Client: What chemical problem does this site on the sulfur reduction protein DsrE, from the Terrabacteria group, pose for an antibody Fv?

Consultant: Its helices and loops mix greasy side chains with acidic and basic ones, so a binder must cover nonpolar surface while accommodating nearby charges. All structures and outcomes here are computed, with nothing measured.

Client: The target sequence is: MTAKLLCVGLHATDDQTLAALPFVTALGAKSGGIDVEIALVGEAVYLMKDEVARSVHGVGFPPLSELLEKTISAEIPIWI

The starting Fv, numbered sequentially along each chain, is: VH: EVQLQQFGAELVKPGASVKISCKASGYTFTEYSIDWVKQSHGKSLEWIGDILPYFDLAVYNQKFKGKATLTVDKSSSTAYMELRSLTSEDTAIYYCARSESFTLAHWGQGTSVTVSS VL: DIVMTQSPSSLSVSAGEKVTMSCKSSQSLYNKYYGKDLLAWYQQKPGQPPKLLISGASTRASGVPDRFTGSGSGTDFTLTISSVQAEDLAVYYCQNILKSPGTFGAGTKLELK

Backbone model:
Amino acid sequence: MTAKLLCVGLHATDDQTLAALPFVTALGAKSGGIDVEIALVGEAVYLMKDEVARSVHGVGFPPLSELLEKTISAEIPIWI
Amino acid sequence: EVQLQQFGAELVKPGASVKISCKASGYTFTEYSIDWVKQSHGKSLEWIGDILPYFDLAVYNQKFKGKATLTVDKSSSTAYMELRSLTSEDTAIYYCARSESFTLAHWGQGTSVTVSS
Amino acid sequence: DIVMTQSPSSLSVSAGEKVTMSCKSSQSLYNKYYGKDLLAWYQQKPGQPPKLLISGASTRASGVPDRFTGSGSGTDFTLTISSVQAEDLAVYYCQNILKSPGTFGAGTKLELK
């Protein structure tokens, strides 16, 4: 039985740094060999729109559009 | 201005390994993925894989697993690709490119790798 | 892997003519989350690396002249050059940017008569 991490996103343009955290956490976990998935709820559902994703850049993180691209490329499931 | 610097040529023997570099400038190196693309003479382009330096996280085309290894050196803003167990089929031009919104918006000039017996 | 099929393999036209080239994917490139077809077009002139022309099937990259137009959806995509100029002599590639691995078509070579 393999432990699995679920990262839950709650934010979008309302807080750009918090919007990035579920993706940053999931990618960090993936790079550490942990099985991970992301769920987006509430305002975070809008991050899946390209224009919203492009407008979000959390402090000290890659732009959200790049985080999302890598999440998809790394085959981390995203649930809405 | 985003720039990716590659060196022009490597001549190597079959069975050896080669490590080619891609020095990035003009942007925050850790925030964008670097992709590697192979172009054999007279043939189309093949995506090898990408690496996001922020996480040191590489993703590979299955075809190139075991052949290519992608790494970064954050302190020098340099990405590397090592090709192992070289054969004549590995003779090609190898590009690095910076991805942006799923596309390869910025390209290096390419490194020509020639494998000769 | 998504197979990208480009046609024709080459085109020979006079300067000033309109050119249309095709790219077909083995499965839909539509991404419902982005509401876009995730396809890119690149131009490669002799001795140069590829250069991004079009993203999202229809969005011109910065600095790309208005004569380049991307269109199509689903599995059928088109690159149009409304009035070909000498500097447009190149090979044009499409790429699936929906799924890993990001596969390329075999290219369409544009030549002047």
């Amino acid at each position: 039985m393999t432990a699995k991490l679920l990262c839950v996103g709650l934010h979008a343009t309302d807080d750009q740094t918090l919007a990035a955290l579920p993706f940053v956490t999931a990618l960090g976990a993936k790079s550490g060999g942990i099985d991970v998935e992301i769920a987006l709820v509430g305002e975070a559902v809008y991050l899946m729109k390209d224009e919203v994703a492009r407008s979000v850049h959390g402090v000290g993180f890659p732009p959200l559009s790049e985080l999302l691209e890598k999440t998809i490329s790394a085959e981390i499931p995203i649930w809405i | 201005e985003v720039q990716l610097q590659q060196f022009g040529a490597e001549l190597v023997k079959p069975g050896a390994s080669v490590k080619i570099s891609c020095k990035a400038s003009g942007y925050t190196f850790t925030e964008y993925s670097i992709d590697w693309v192979k172009q054999s003479h007279g043939k189309s382009l093949e995506w090898i894989g990408d690496i996001l330096p922020y996480f040191d996280l590489a993703v590979y085309n299955q075809k190139f697993k075991g052949k290519a290894t992608l790494t970064v050196d954050k302190s020098s803003s340099t990405a590397y690709m090592e090709l192992r167990s070289l054969t004549s089929e590995d003779t090609a031009i190898y590009y690095c490119a910076r991805s942006e919104s799923f596309t390869l918006a910025h390209w290096g000039q390419g490194t020509s790798v020639t494998v000769s017996s | 892997d998504i197979v990208m099929t480009q046609s024709p393999s080459s085109l020979s036209v006079s300067a000033g003519e309109k050119v249309t080239m095709s790219c077909k994917s083995s499965q839909s490139l539509y991404n419902k989350y982005y509401g876009k077809d995730l396809l890119a077009w690149y131009q490669q002139k002799p001795g140069q690396p590829p250069k991004l022309l079009i993203s999202g099937a229809s969005t011109r990259a910065s600095g790309v002249p208005d004569r380049f137009t991307g269109s199509g959806s689903g599995t059928d995509f088109t690159l149009t050059i409304s009035s070909v100029q000498a500097e447009d002599l190149a090979v044009y590639y499409c790429q699936n940017i929906l799924k890993s691995p990001g596969t390329f078509g075999a290219g369409t070579k544009l030549e002047l008569k």

What does light p.Tyr33Phe do?

Consultant: Light Tyr33 rests against target Met48 and Ile80. The replacement is predicted to be harmless but brings no gain, so the starting design remains the parent, our running best. Phenylalanine keeps both contacts, suggesting the hydroxyl adds little.

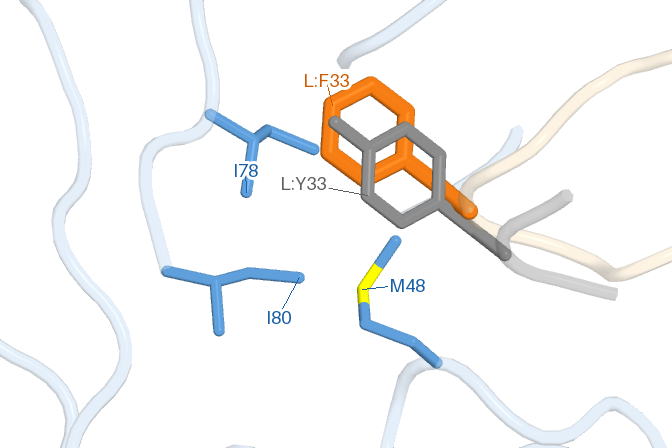
Light p.Tyr33Phe beside target Met48, Ile78 and Ile80, with the old side chain gray, the new one orange and target residues blue. In every panel, a dashed line is a polar contact in that particular model; the discussion ignores those that don't recur across predictions.

Client: And light p.Leu38Arg?

Consultant: Light Leu38 has no lasting contact with the target. Arginine is predicted to be helpful and enters the parent. It makes no lasting contact either, and light Tyr34 leaves target Asp50, so the contacts do not explain the gain.

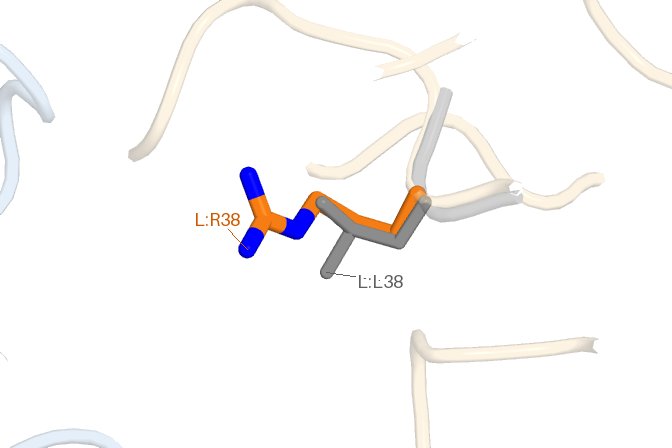
Light p.Leu38Arg, with no target residue near enough to draw.

Client: What about heavy p.Leu57Val with light p.Tyr34Lys?

Consultant: Heavy Leu57 lies against target Ser31 and Lys70, with a backbone hydrogen bond to the latter; light Tyr34 touches target Met48 and Ile72. The pair is predicted to be neutral, and the parent stays. In a shifted pose, valine meets target Val24 and Leu27, while lysine forms salt bridges with target Asp50 and Glu69. Gains and losses may cancel.

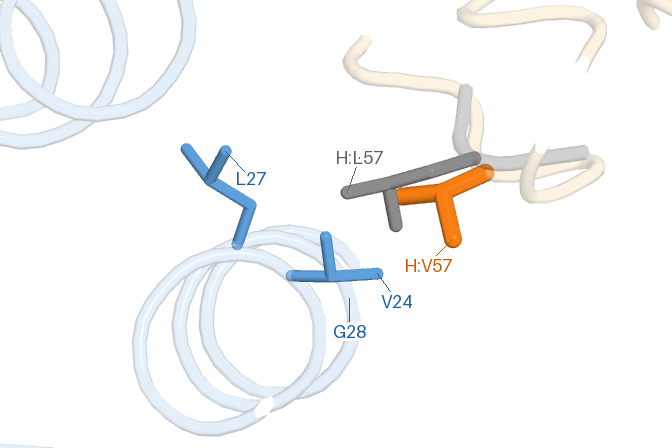
Heavy p.Leu57Val near target Val24, Leu27 and Gly28, with the old binder overlaid on the new pose.

Client: How do heavy p.Glu31Met and p.Asp50Val fare together?

Consultant: Heavy Glu31 hydrogen-bonds to target His57 and covers Phe61, Pro62 and Pro63. Heavy Asp50 has a salt bridge and a backbone hydrogen bond with target Lys70, plus a hydrogen bond to Ser73. This variant is predicted to be severely harmful and is dropped. No reliable binding arrangement emerges. Nonpolar side chains cannot supply the carboxylates' bonds, a likely cause, though either replacement could be responsible.

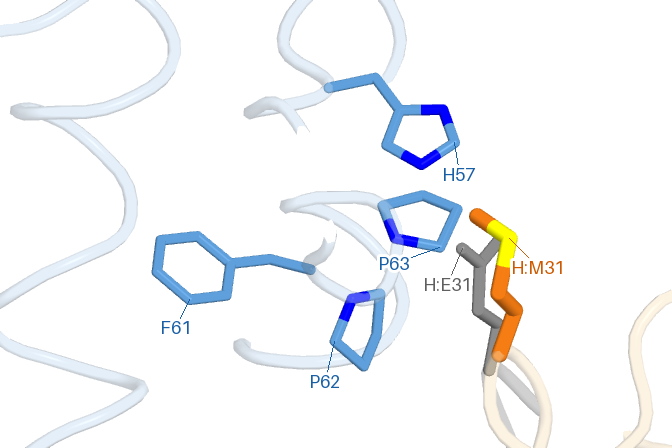
Heavy p.Glu31Met overlaid on the earlier pose, near target His57, Phe61, Pro62 and Pro63.

Client: Consider heavy p.Val59Thr with light p.Ser100Arg.

Consultant: Heavy Val59 sits against target Ser73 and Ala74; light Ser100 grazes target Ser73 and Glu75. Together they are predicted to be harmless, without displacing the parent. Threonine loses its contacts and arginine only brushes target Ser73. Heavy Asp50 gives up hydrogen bonds, perhaps offset by a new one from heavy Ser33 to target Lys70.

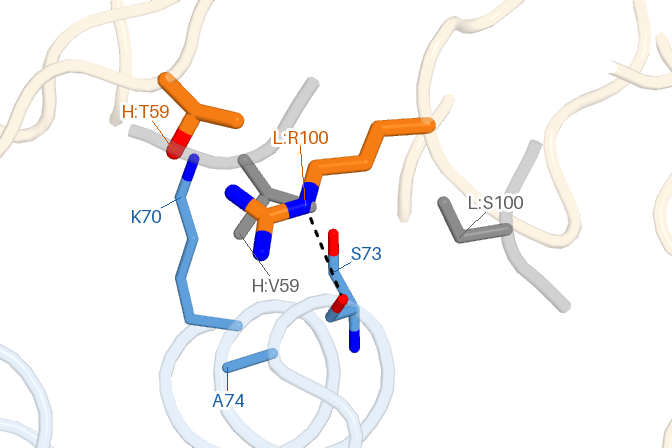
Heavy p.Val59Thr and light p.Ser100Arg near target Lys70, Ser73 and Ala74.

Client: What happens with heavy p.Tyr32Arg and p.Phe55Ser?

Consultant: Heavy Tyr32 touches target Pro63 and Glu66, while heavy Phe55 covers target Val24, Leu27, Gly28 and Leu67. The combination is predicted to be harmful, so it is set aside. The pose moves, arginine retains only target Pro63, and serine holds nothing steadily. Uncovering that greasy patch plausibly costs binding, but the two effects are not separated.

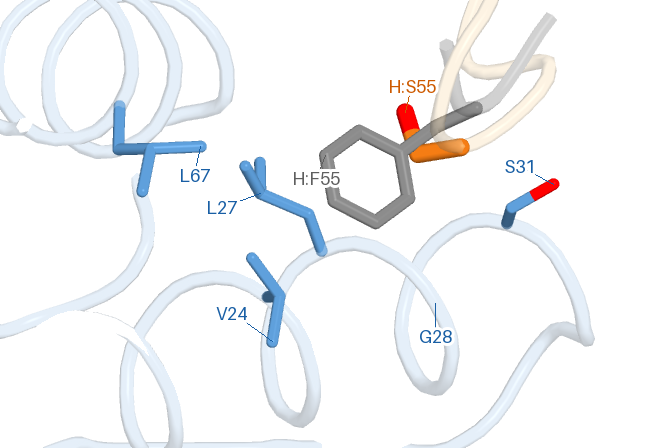
Heavy p.Phe55Ser near target Val24, Leu27, Gly28, Ser31 and Leu67.

Client: And heavy p.Tyr32His alone?

Consultant: Again the tyrosine starts against target Pro63 and Glu66. Histidine is predicted to be neutral, leaving the parent unchanged. It just skims target Glu66, and the pose shifts so that heavy Thr30 and Glu31 hydrogen-bond to the backbone of target Gly60. Those bonds may make up for lost packing.

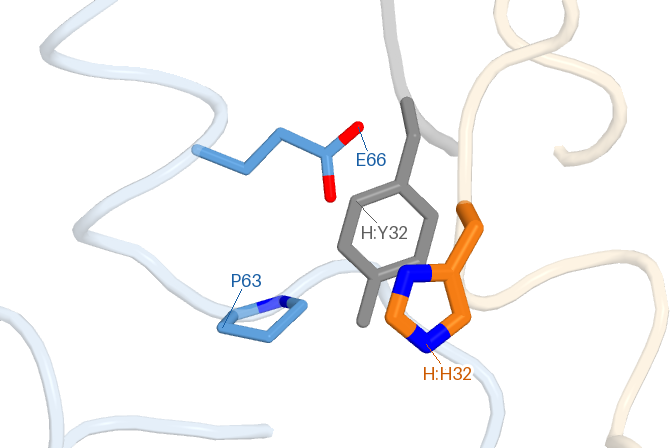
Heavy p.Tyr32His beside target Pro63 and Glu66.

Client: How about light p.Tyr34Ser?

Consultant: Light Tyr34 leans on target Met48 and Ile72. This replacement is predicted to be helpful and is carried forward. Serine only grazes target Met48, Lys49 and Asp50. Since less contact does better, the ring may have been crowding this edge of the site.

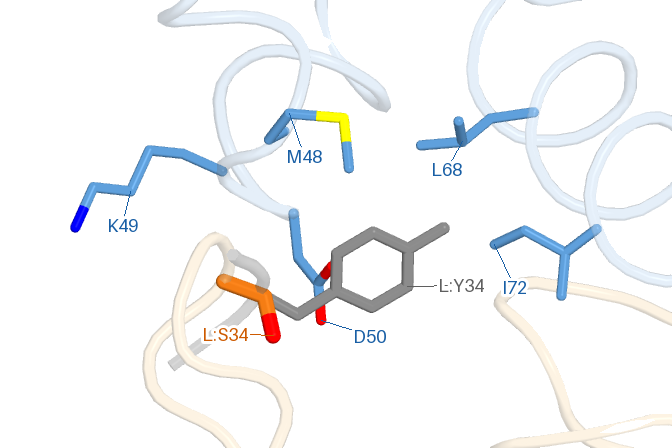
Light p.Tyr34Ser near target Met48, Lys49, Asp50, Leu68 and Ile72.

Client: What does light p.Arg38Glu do?

Consultant: In the current parent, light Arg38 forms a salt bridge with target Asp50. Reversing the charge is predicted to be harmful, so arginine stays. Glutamate finds no stable partner. Arginine's advantage over both leucine and glutamate suggests that positive charge suits this acidic neighborhood.

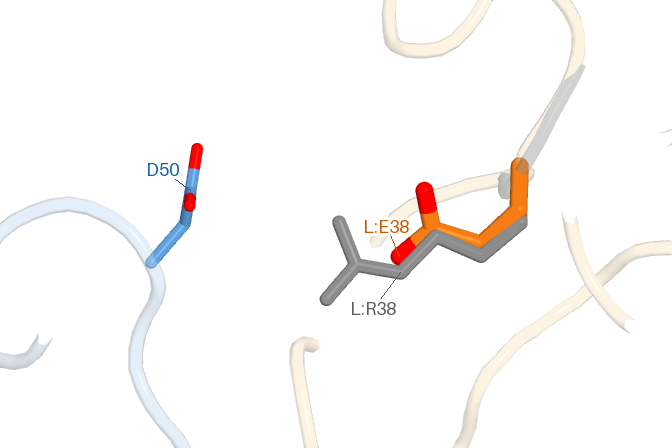
Light p.Arg38Glu near target Asp50.

Client: Take heavy p.Phe102Tyr with light p.Ser100Lys.

Consultant: Heavy Phe102 lies against target Glu69 and Ile72, with a backbone hydrogen bond to Glu69; light Ser100 touches target Ser73. The pair is predicted to be helpful, and both join the parent. The new residues keep the same contacts, leaving the gain unexplained, and neither can be credited alone.

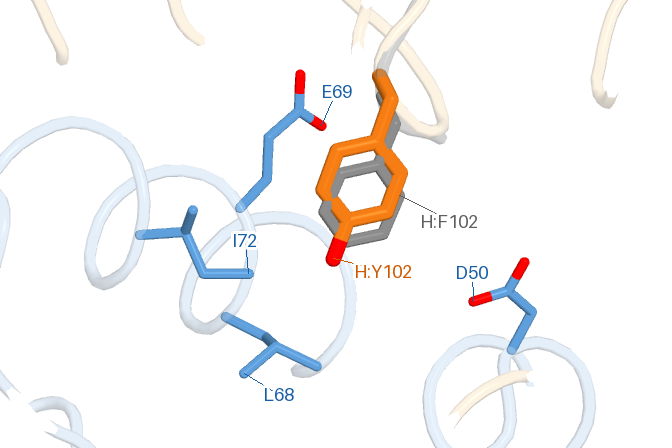
Heavy p.Phe102Tyr near target Asp50, Leu68, Glu69 and Ile72.

Client: And light p.Leu98Asp with light p.Pro101His?

Consultant: Neither original residue engages the target steadily. The variant is predicted to be harmless, though no better, and is not kept. Aspartate brushes target Ile72, histidine has no regular partner, and light Lys100 leaves target Ser73. Both positions seem peripheral.

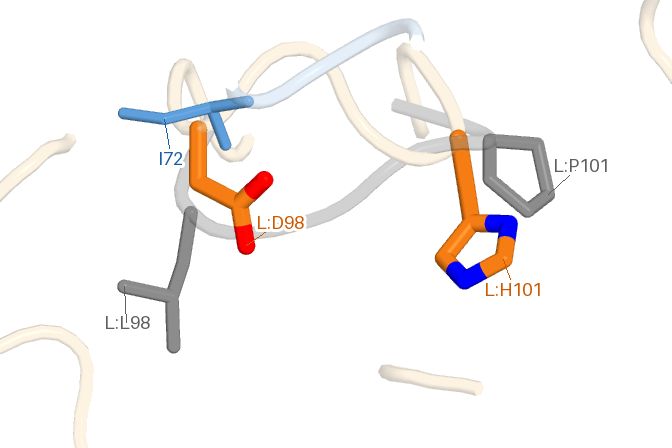
Light p.Pro101His and p.Leu98Asp near target Ile72.

Client: What of heavy p.Tyr32Asn with light p.Ser34Arg?

Consultant: Heavy Tyr32 now rests on target Glu66, and light Ser34 skims target Met48 and Asp50. These replacements are predicted to be harmful together, so the parent stands. Asparagine keeps its predecessor's contact. Arginine presses on target Met48 and Ile72, while heavy Tyr102 loses Ile72. The long side chain may compete for that space, though asparagine could share the blame.

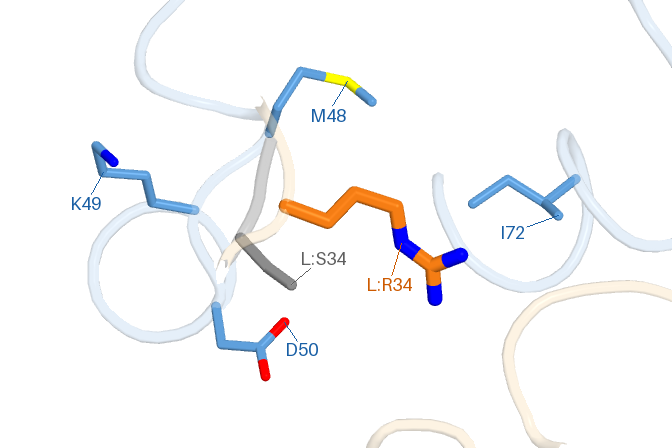
Light p.Ser34Arg near target Met48, Lys49, Asp50 and Ile72.

Client: How do heavy p.Ser33Gly and p.Tyr54Lys fare?

Consultant: Heavy Ser33 grazes target Glu66 and Lys70. Heavy Tyr54 hydrogen-bonds to the backbone of target Gly60 and lies against Phe61 and Pro62. The pair is predicted to be very harmful and is discarded. The complex has no dependable pose. Lysine may be a poor substitute for a flat ring on this loop, and glycine may loosen the binder; their shares are unknown.

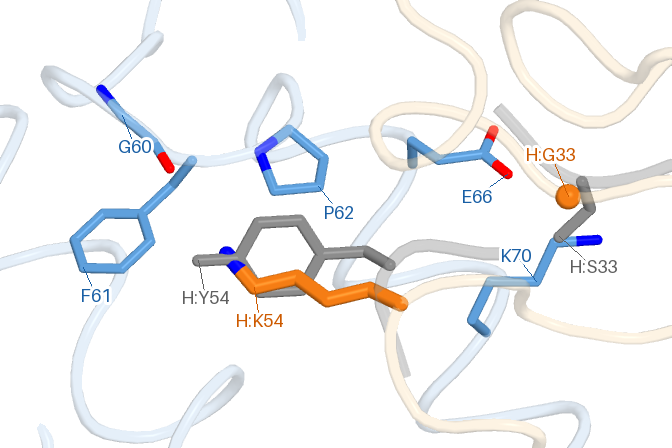
Heavy p.Tyr54Lys and p.Ser33Gly near target Gly60, Phe61, Pro62, Glu66 and Lys70.

Client: What about light p.Ser34Tyr?

Consultant: The serine makes only glancing contact with target Met48 and Asp50. Restoring tyrosine is predicted to be strongly harmful, so serine remains. The ring meets target Asp50, while heavy Asp50 and Tyr54 lose hydrogen bonds to target Ser73 and Gly60, respectively. Bulk here seems to unsettle the heavy chain's fit.

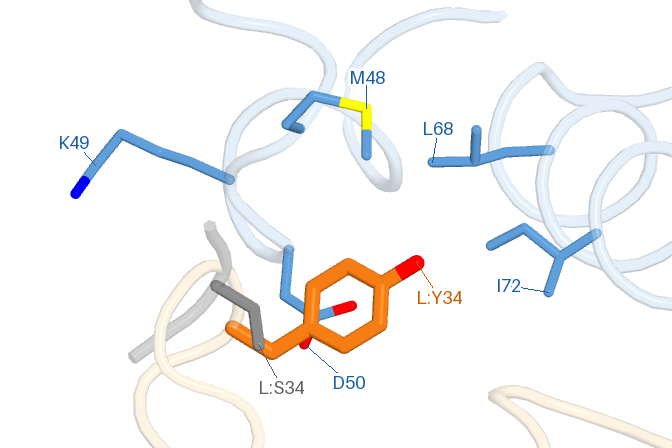
Light p.Ser34Tyr near target Met48, Lys49, Asp50, Leu68 and Ile72.

Client: And light p.Lys32Gly?

Consultant: Light Lys32 has no consistent target contact. Removing its side chain is predicted to be neutral, and the parent is retained. Glycine also makes none, so this position probably contributes little.

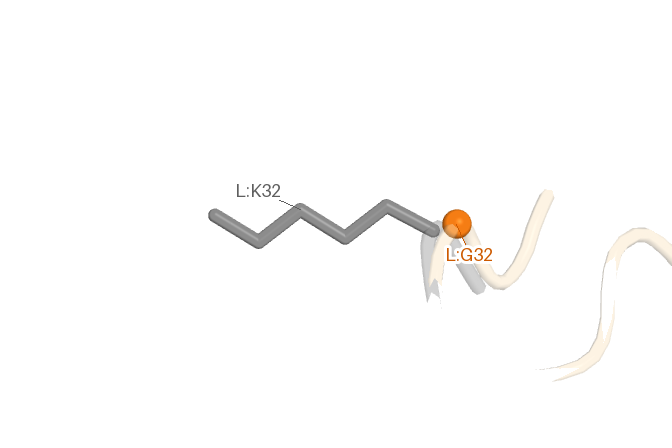
Light p.Lys32Gly, with no target residue within drawing range.

Client: What does light p.Ile97Gly do?

Consultant: Light Ile97 likewise lacks a steady target contact. Glycine is predicted to be harmful and is not adopted. It stays clear of the target too, but heavy Tyr102 loses its packing and backbone bond with target Glu69, despite new contacts elsewhere, including a light Arg38 salt bridge to that glutamate. Isoleucine may support the neighboring loops from within.

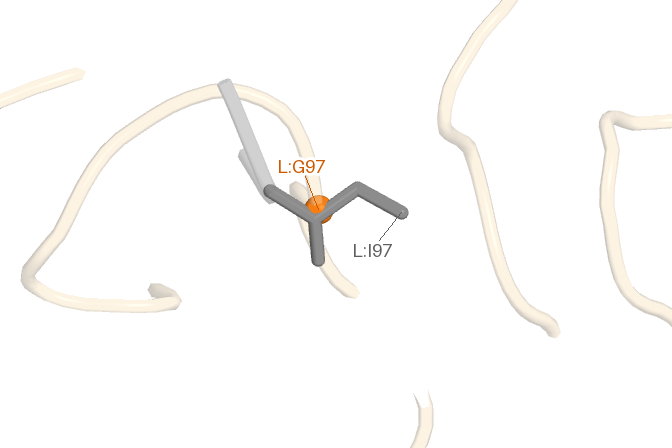
Light p.Ile97Gly, with no target residue close enough to show.

Client: Which design is best overall?

Consultant: The one carrying heavy p.Phe102Tyr and light p.Tyr34Ser, p.Leu38Arg and p.Ser100Lys. It is predicted to be far better than the start, with moderate confidence in its interface.

Its sequence is: VH: EVQLQQFGAELVKPGASVKISCKASGYTFTEYSIDWVKQSHGKSLEWIGDILPYFDLAVYNQKFKGKATLTVDKSSSTAYMELRSLTSEDTAIYYCARSESYTLAHWGQGTSVTVSS VL: DIVMTQSPSSLSVSAGEKVTMSCKSSQSLYNKYSGKDRLAWYQQKPGQPPKLLISGASTRASGVPDRFTGSGSGTDFTLTISSVQAEDLAVYYCQNILKKPGTFGAGTKLELK

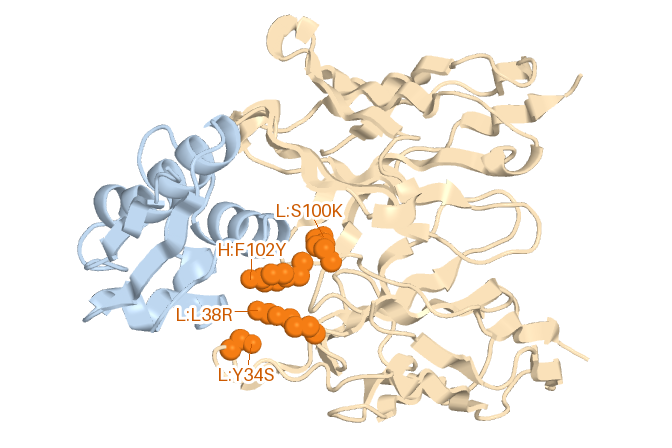
The final complex, with the target pale blue, the binder pale orange and side chains that differ from the start as orange spheres.

Client: So what does this target want from a binder?

Consultant: The predictions favor aromatic cover: heavy Phe55 on the target patch of Val24, Leu27 and Leu67, heavy Tyr54 on target Phe61 and Pro62, and heavy Tyr102 on target Glu69 and Ile72. Either tyrosine or phenylalanine serves at light 33, against target Met48 and Ile80. They also favor matched polar partners: heavy Asp50 with target Lys70 and Ser73, heavy Glu31 with target His57, and light Arg38 with target Asp50. Support for the individual heavy residues rests on contacts and paired replacements, so it is less certain.

They favor a small serine at light 34 and keeping isoleucine at light 97. They argue against tyrosine at light 34, an acid at light 38, glycine at light 97, and stripping the heavy chain of its contacting acids or its rings at 54 and 55.